Q: The target is a PaaI family thioesterase from Pseudomonadota, and the starting design is an 87-residue minibinder.

Target: MSSLEKPKTYFGLEIPYLDFLQLEPVLCADNRAITRIKIRDELRNSRGHIHGGAIMSILDFTLSAAGRASDPLGIGMATIDMHTTCLEPAITDLTVEARCIRRGSSIAFCEGEVLDTAGNIIAKATAAFKVLRIKPSA

Starting design: GLQGGLTDEELEFLRREAVEAAAEADASTGEARDARYIFGQGLRVVAKDPKFAKDVAETVDYLVENHPELFEEYQRAINIVRRVARN

Structure prediction before any mutation:
């Protein structure tokens, strides 16, 4: 049954790591992206909070998605530098909101934040991405 | 050397200013914090490969326009990036 279903995509991309995280793609448009993730035991660290690595992973994807929002299948992003600040314990479902600050022909700069269900900012990130153009012959 | 218009001294200078910007960002909050991190990330990108200087200069110009008081002490680094961007 599951082998006959179409694979889940993340704004048009098949990404098995995000299947593992069970990330929900919500919005990718207008130089912005939004994703969500539900808290579950597989994501928890030893203190019961969503693991910082998972938070960094969903920030990386969501910021890069904001950078590609004008053409999600024609523009790729390779992370050069991402700075993440974890501000509060992650103990609820999370929403990630990101925006592209500026995208040139080669480099994009994005920022974003992670919100809990009460609207508290759990984490923030800023990132630089190398802009890749996806061509048919490549 | 002179690859992309950066001397070794300028490359090292940009790296040091990126560290300083990140340290100031650590002591900042809100939009100022994000602006300072992005500025430092831009300097590191140019130091890694000067061919990216045009895109970085455009981002730096955006940051300075929106937060002029945050980057007054970085004018030399900004001038280096702008000069390399004109290459």
């Amino acid at each position: 049954m599951s082998s006959l279903e179409k694979p889940k995509t993340y704004f048009g991309l098949e990404i098995p790591y995000l299947d593992f995280l069970q990330l929900e793609p919500v919005l990718c448009a207008d130089n912005r992206a939004i994703t969500r993730i539900k808290i579950r035991d597989e994501l928890r660290n030893s203190r019961g909070h969503i693991h910082g690595g998972a938070i960094m992973s969903i920030l990386d994807f969501t910021l890069s998605a904001a950078g590609r929002a004008s053409d999600p299948l024609g523009i790729g992003m390779a992370t050069i530098d991402m700075h993440t600040t974890c501000l509060e314990p992650a103990i609820t479902d999370l929403t990630v909101e990101a925006r592209c600050i500026r995208r040139g022909s080669s480099i994009a700069f994005c920022e974003g934040e992670v919100l809990d269900t009460a609207g508290n900012i759990i984490a923030k990130a800023t990132a630089a991405f190398k802009v890749l153009r996806i061509k048919p012959s490549a | 050397g002179l690859q992309g218009g950066l001397t070794d001294e300028e490359l090292e200078f940009l790296r040091r200013e990126a560290v300083e910007a990140a340290a100031e960002a650590d002591a900042s909050t809100g939009e100022a914090r994000d602006a300072r991190y992005i500025f430092g990330q831009g300097l590191r990108v140019v130091a890694k490969d000067p061919k990216f200087a045009k895109d970085v200069a455009e981002t730096v110009d955006y940051l300075v326009e929106n937060h002029p008081e945050l980057f007054e002490e970085y004018q030399r680094a900004i001038n280096i990036v702008r000069r390399v961007a004109r290459n």

How does the binder sit?

A: Its second and third helices lie across the target's strands and the loop from Gly104 to Ser106. Every structure and outcome here comes from a prediction model, with no binding measured. Each trial makes one swap in the working design, the best so far, and only improvements carry forward.

Q: Binder Arg33, in helix 2, hydrogen-bonds to target Thr85. Any binding penalty from Arg33 to Thr?

A: Yes, a large predicted penalty. The binder finds no reliable placement, perhaps because threonine lacks arginine's reach and charge.

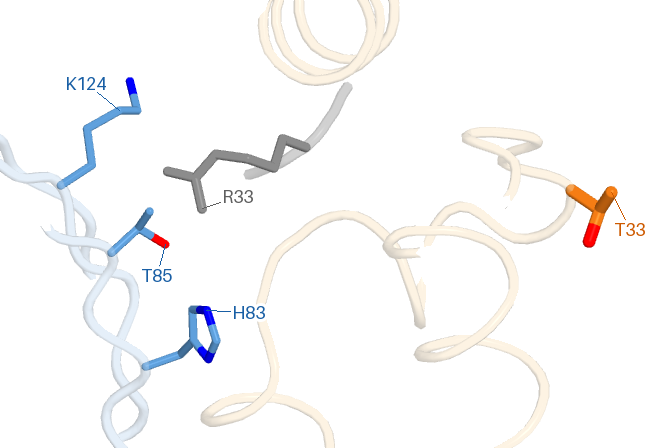
Arg33 (gray) to Thr (orange), overlaid on the earlier pose, with target His83, Thr85 and Lys124 in blue. These views use one predicted model apiece and draw its polar contacts as dashes; the discussion ignores those that don't recur across predictions.

Q: Is the Arg33 to Lys variant worse at binding than the working design?

A: No, it is predicted to be equivalent. Lysine loses the bond to target Thr85 and sits near the like charge of target Lys124, so a long, positive side chain may matter more than that bond.

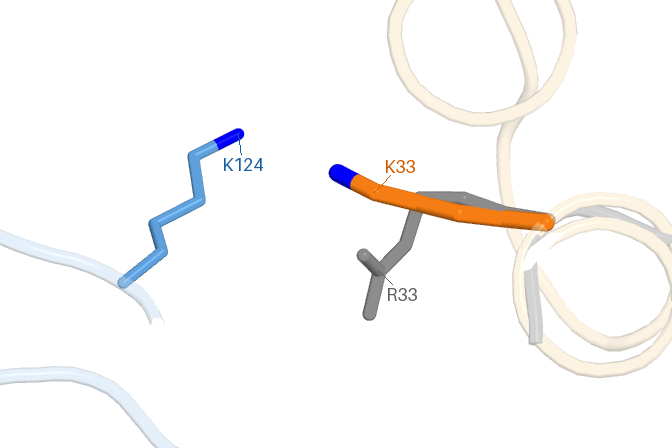
Arg33 to Lys, with target Lys124.

Q: Binder Tyr37, in helix 2, hydrogen-bonds to target His83 and rests against it and Thr126. Would you keep Tyr37 to Glu or drop it?

A: Drop it; predicted binding suffers badly, and no convincing pose emerges. A negative charge may be unwelcome on a target face that includes Glu111.

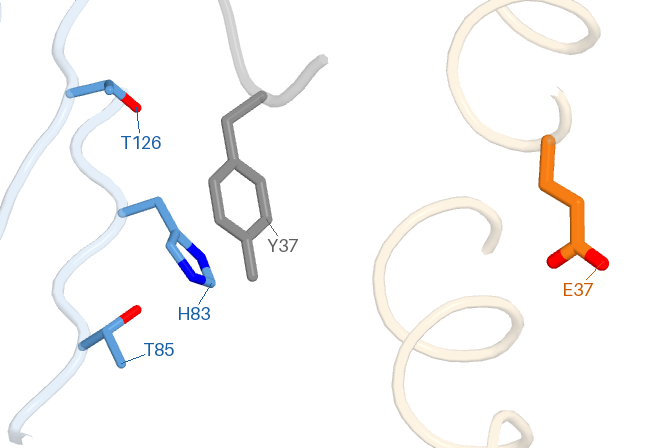
Tyr37 to Glu, overlaid on the earlier pose, with target His83, Thr85 and Thr126.

Q: Binder Ile38, in helix 2, lies against target Phe109 and Thr126. In which direction does Ile38 to Val push binding?

A: Upward, in the prediction, so Val38 joins the working design. It touches target Ile101 and Phe109, while binder Arg33 gains a salt bridge to target Glu111. The smaller side chain probably lets the helix settle differently.

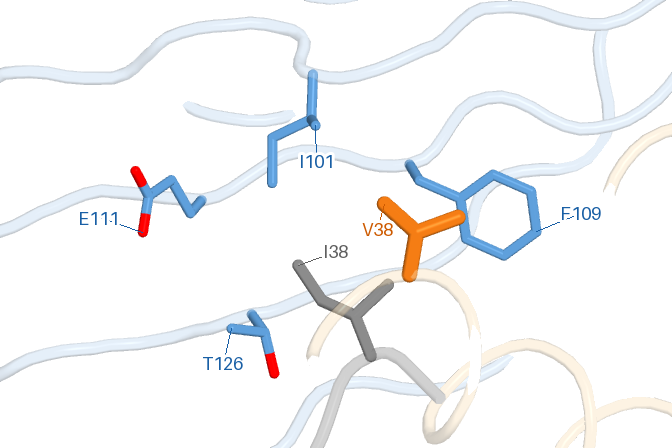
Ile38 to Val, with target Ile101, Phe109, Glu111 and Thr126.

Q: Binder Asp55, in helix 3, now hydrogen-bonds to target Ser106 and touches it and Ile107. Would Asp55 to Gln strengthen the grip?

A: No, it weakens the modelled grip. Only the contact with target Ile107 survives, suggesting that the short, charged aspartate suits this loop better.

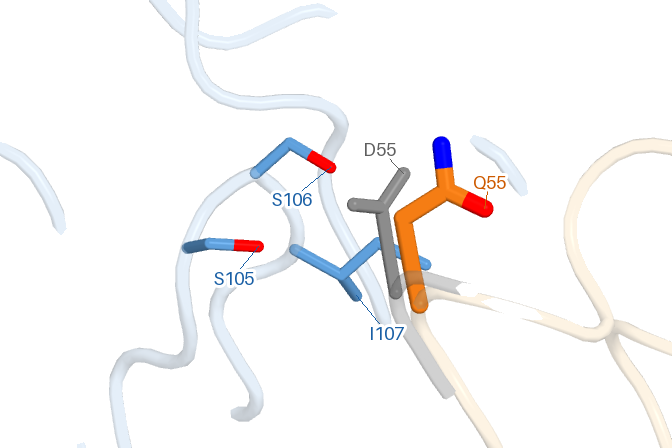
Asp55 to Gln, with target Ser105, Ser106 and Ile107.

Q: Binder Val45, in helix 2, leans on target Ile80. Any penalty from Val45 to Ile?

A: Yes, a predicted penalty. Isoleucine reaches target Phe109 as well, but the binder shifts and loses its salt bridges from Arg33 to target Glu111 and from Asp34 to target Arg99. The extra bulk may displace the helix.

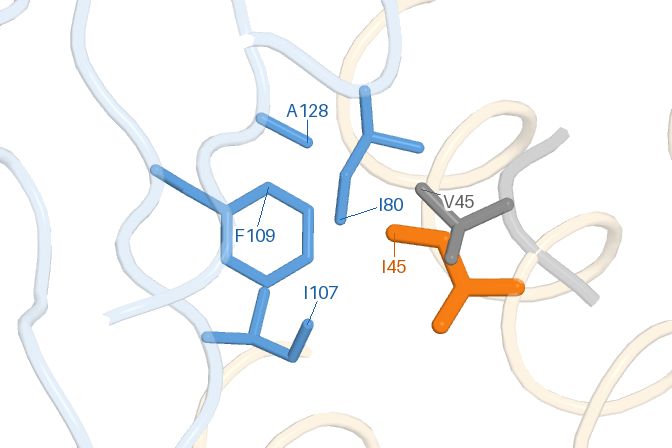
Val45 to Ile, with target Ile80, Ile107, Phe109 and Ala128.

Q: Binder Glu58, in helix 3, sits against target Ser105, hydrogen-bonding to its backbone and side chain. Does Glu58 to Asp bind worse than the working design?

A: Yes, it is computed to be worse. Aspartate forms a salt bridge with target Arg102 instead, though the contacts don't show why that exchange hurts.

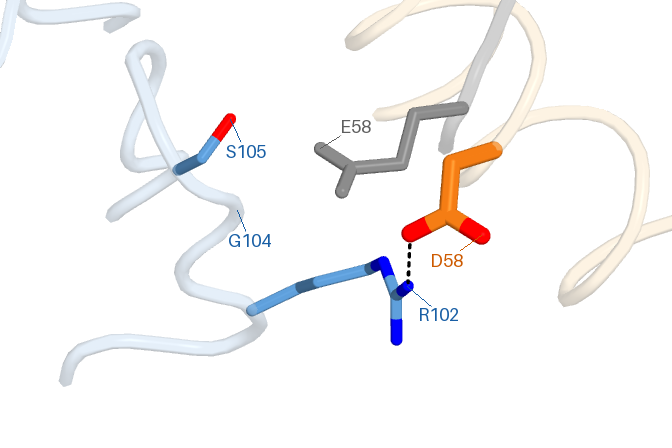
Glu58 to Asp, with target Arg102, Gly104 and Ser105.

Q: Binder Phe52, in the loop between helices 2 and 3, touches target Ile80. Keep Phe52 to Ala or drop it?

A: Drop it; expected binding suffers. Alanine contacts target Ile107, and the binder moves, breaking the bridges to target Arg99 and Glu111. The large ring probably helps hold it in position.

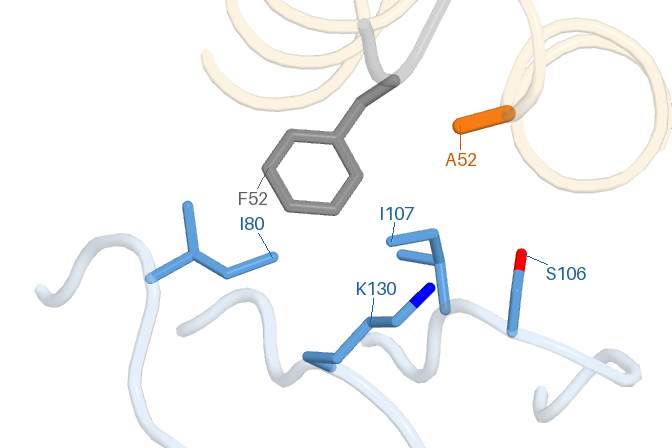
Phe52 to Ala, with target Ile80, Ser106, Ile107 and Lys130.

Q: Back to binder Glu58 and its bonds to target Ser105: which way does Glu58 to His push binding?

A: Sharply downward, by prediction. Histidine only grazes target Arg102. The pose shifts and loses the same two bridges, which may contribute.

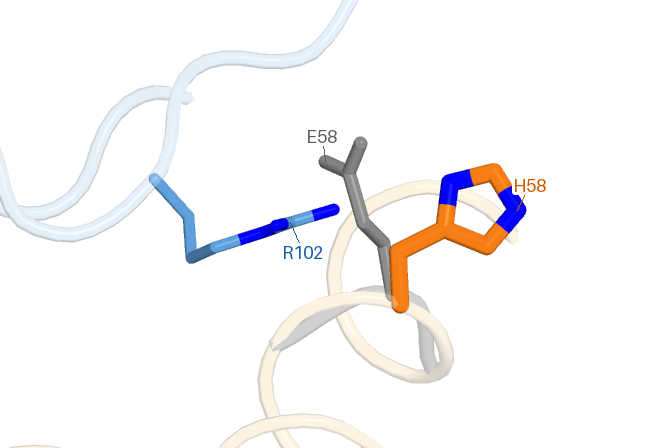
Glu58 to His, with target Arg102.

Q: Binder Gly42, in helix 2, just brushes target Phe109. Would Gly42 to Ile strengthen the grip?

A: No, modelled binding stays roughly where it was. Isoleucine settles against that ring, so there seems to be room for a nonpolar side chain but little reward.

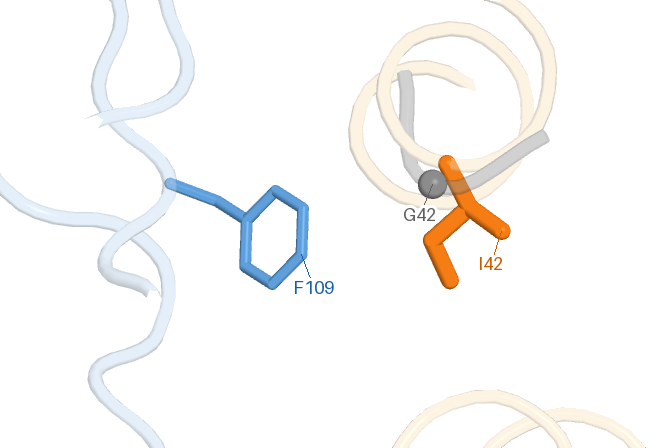
Gly42 to Ile, with target Phe109.

Q: Any penalty from binder Glu58 to Ala, again opposite target Ser105?

A: Yes, a large one is predicted. Alanine scarcely reaches target Arg102, and the binder again shifts and loses both bridges. The contacts leave the cause of that movement unclear.

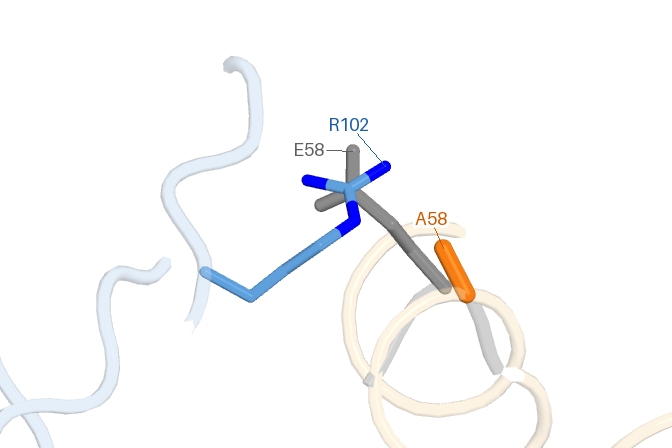
Glu58 to Ala, with target Arg102.

Q: Binder Thr59, in helix 3, rests on target Phe109. Is Thr59 to Tyr worse than the working design?

A: Yes, predicted binding is worse. Tyrosine touches target Arg102, Gly104, Ile107 and Phe109 and hydrogen-bonds to the target backbone, while binder Glu58 loses its bonds to target Ser105. Despite the added contacts, the ring may crowd the loop.

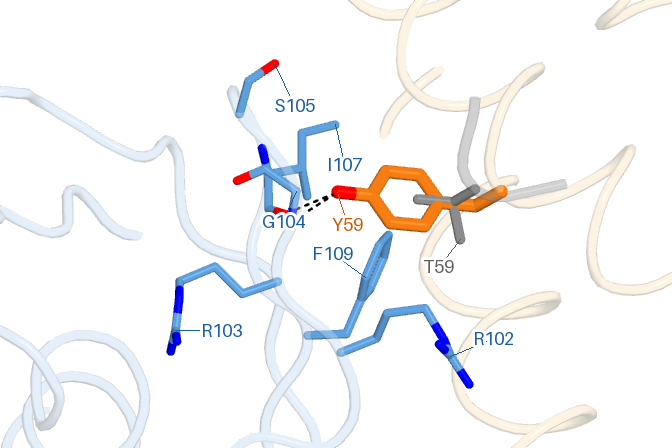
Thr59 to Tyr, with target Arg102, Gly104, Ile107 and Phe109.

Q: Would you keep or drop binder Gly42 to Asp, at the edge of target Phe109?

A: Drop it; computed binding suffers greatly, with no dependable pose. Burying a charge against an aromatic ring is probably costly in a way that burying isoleucine is not.

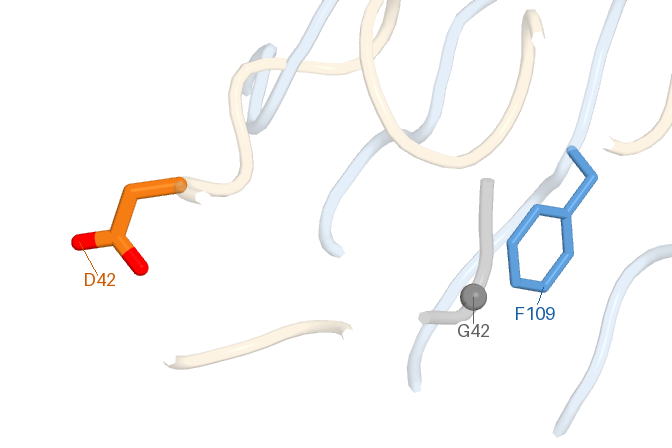
Gly42 to Asp, overlaid on the earlier pose, with target Phe109.

Q: Binder Gln41, in helix 2, hydrogen-bonds to target Asp81 and Thr126 and touches target Phe109 and Ala127. Where does Gln41 to Met push binding?

A: Upward in the model, and Met41 is carried forward. It gives up the hydrogen bonds and lies against target Phe109, Thr126 and Ala127. A flexible, nonpolar chain likely suits this patch, being cheaper to pull out of water than an amide.

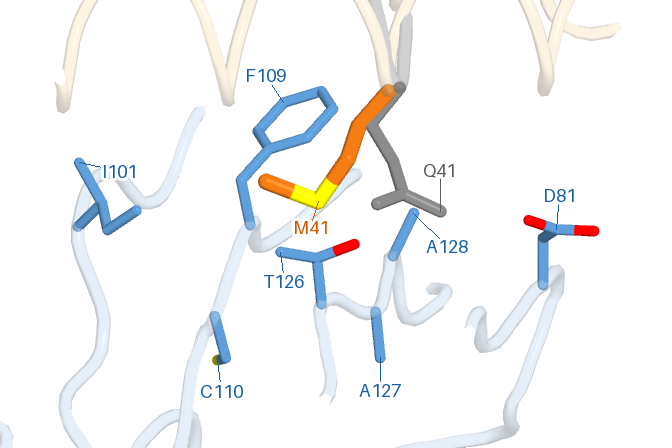
Gln41 to Met, with target Asp81, Phe109, Thr126 and Ala127.

Q: Binder Val38 nestles against target Ile101 and Phe109. Would Val38 to Tyr tighten the grip?

A: No, the predicted grip is far weaker, and the binder's placement becomes uncertain. Since valine also beats isoleucine, space here looks limited.

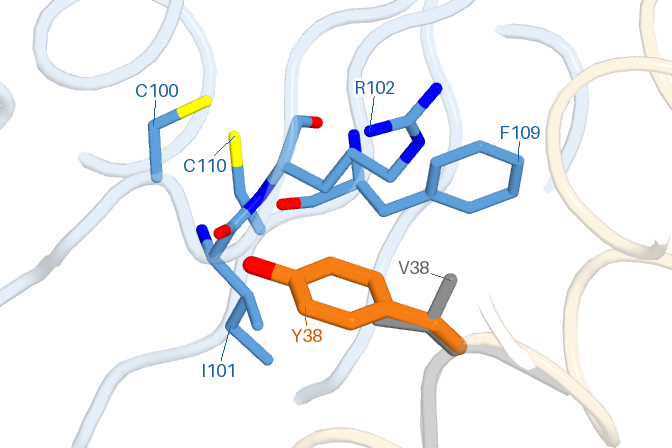
Val38 to Tyr, overlaid on the earlier pose, with target Ile101, Arg102 and Phe109.

Q: Binder Asp26, in helix 1, now forms a salt bridge with target Lys124. Any penalty from Asp26 to Tyr?

A: None is predicted, and no bonus either. Tyrosine makes no lasting target contact, so that bridge appears dispensable.

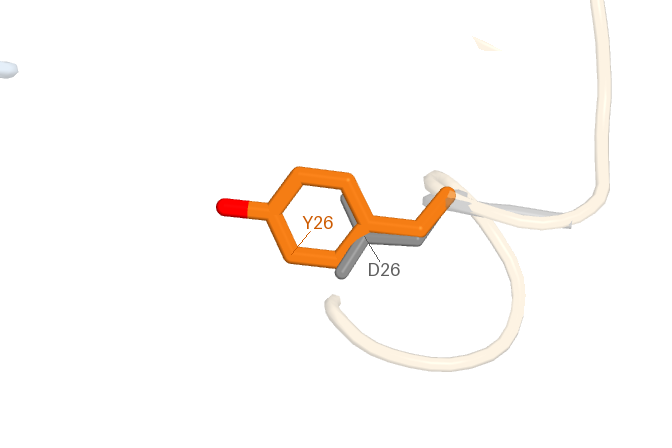
Asp26 to Tyr, with no target residue close enough to draw.

Q: Binder Asp49, in the loop after helix 2, has no regular partner on the target. Is Asp49 to Gln worse than the working design?

A: No, it is predicted to bind better, and Gln49 stays. It hydrogen-bonds to the backbone of target Ile80, while binder Lys48 loses its own bond there. The longer, neutral side chain may be better placed for that role.

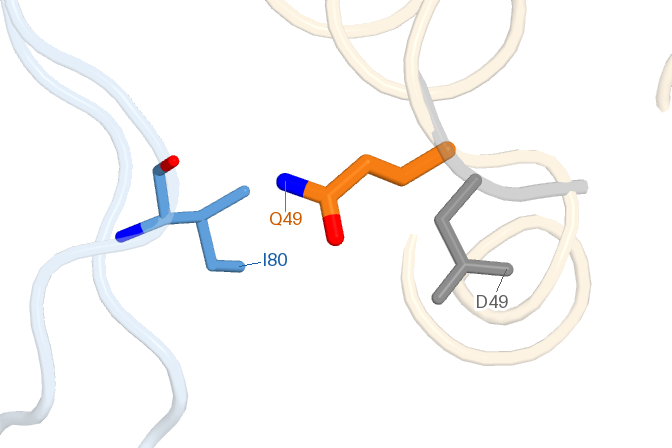
Asp49 to Gln, with target Ile80.

Q: Binder Tyr37 no longer contacts the target consistently. Keep Tyr37 to Arg or drop it?

A: Keep it; predicted binding improves, and Arg37 enters the working design. It only skims target Ile101, Glu111 and Thr126. Attraction to that glutamate is plausible, and would fit the poor result with a negative charge here.

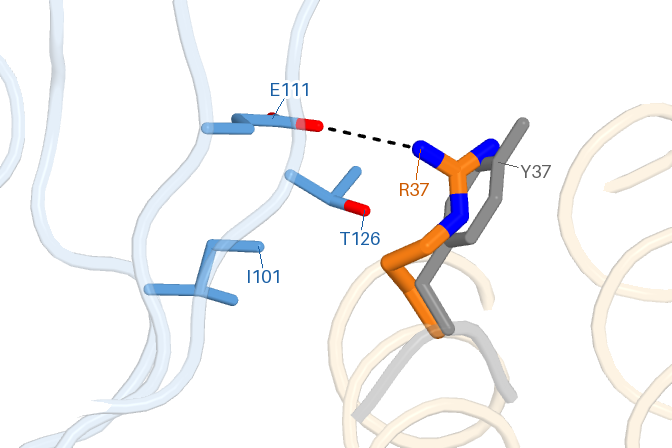
Tyr37 to Arg, with target Ile101, Glu111 and Thr126.

Q: Binder Glu58 still bonds to target Ser105. Would Glu58 to Gly strengthen the grip?

A: No, expected binding stays about level, so Glu58 remains. Glycine holds no contact with the target, so losing those bonds cannot alone explain the other swaps here. The working design has changed since those trials, but the contacts don't explain the difference.

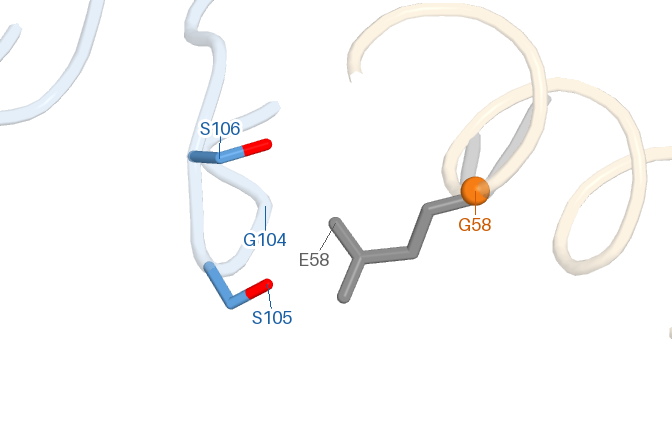
Glu58 to Gly, with target Gly104, Ser105 and Ser106.

Q: Which design ranks best overall?

A: The one combining Tyr37 to Arg, Ile38 to Val, Gln41 to Met and Asp49 to Gln. It is predicted to bind far better than the start, with a confidently modelled interface.

Its sequence: GLQGGLTDEELEFLRREAVEAAAEADASTGEARDARRVFGMGLRVVAKQPKFAKDVAETVDYLVENHPELFEEYQRAINIVRRVARN

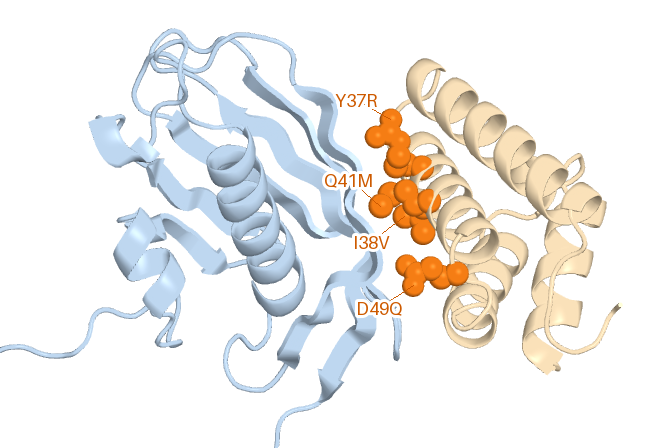
The final complex, with the target pale blue, the binder pale orange and the side chains changed from the start as orange spheres.

Q: What does this target want from a binder?

A: The predictions favor a closely fitted nonpolar center. Small Val38 and flexible Met41 on the binder cover the target patch around Ile101, Phe109 and Ala127, while binder Val45 and the large ring of Phe52 meet target Ile80.

Around that center they favor polar partners: long, positive side chains at binder positions 33 and 37 near target Glu111, a neutral amide at 49 for the backbone of target Ile80, and aspartate at 55 for target Ser106 and Lys130. Binder Asp34 and Arg44 form salt bridges with target Arg99 and Asp81, respectively, though no swap tests them. At binder position 58, glutamate is favored over aspartate, histidine and alanine, yet glycine is tolerated in the best design.

On the binder, the predictions argue against negative charge at 37 or 42, threonine at 33, alanine at 52, and extra bulk at 38, 45 or 59, even where that bulk adds contacts.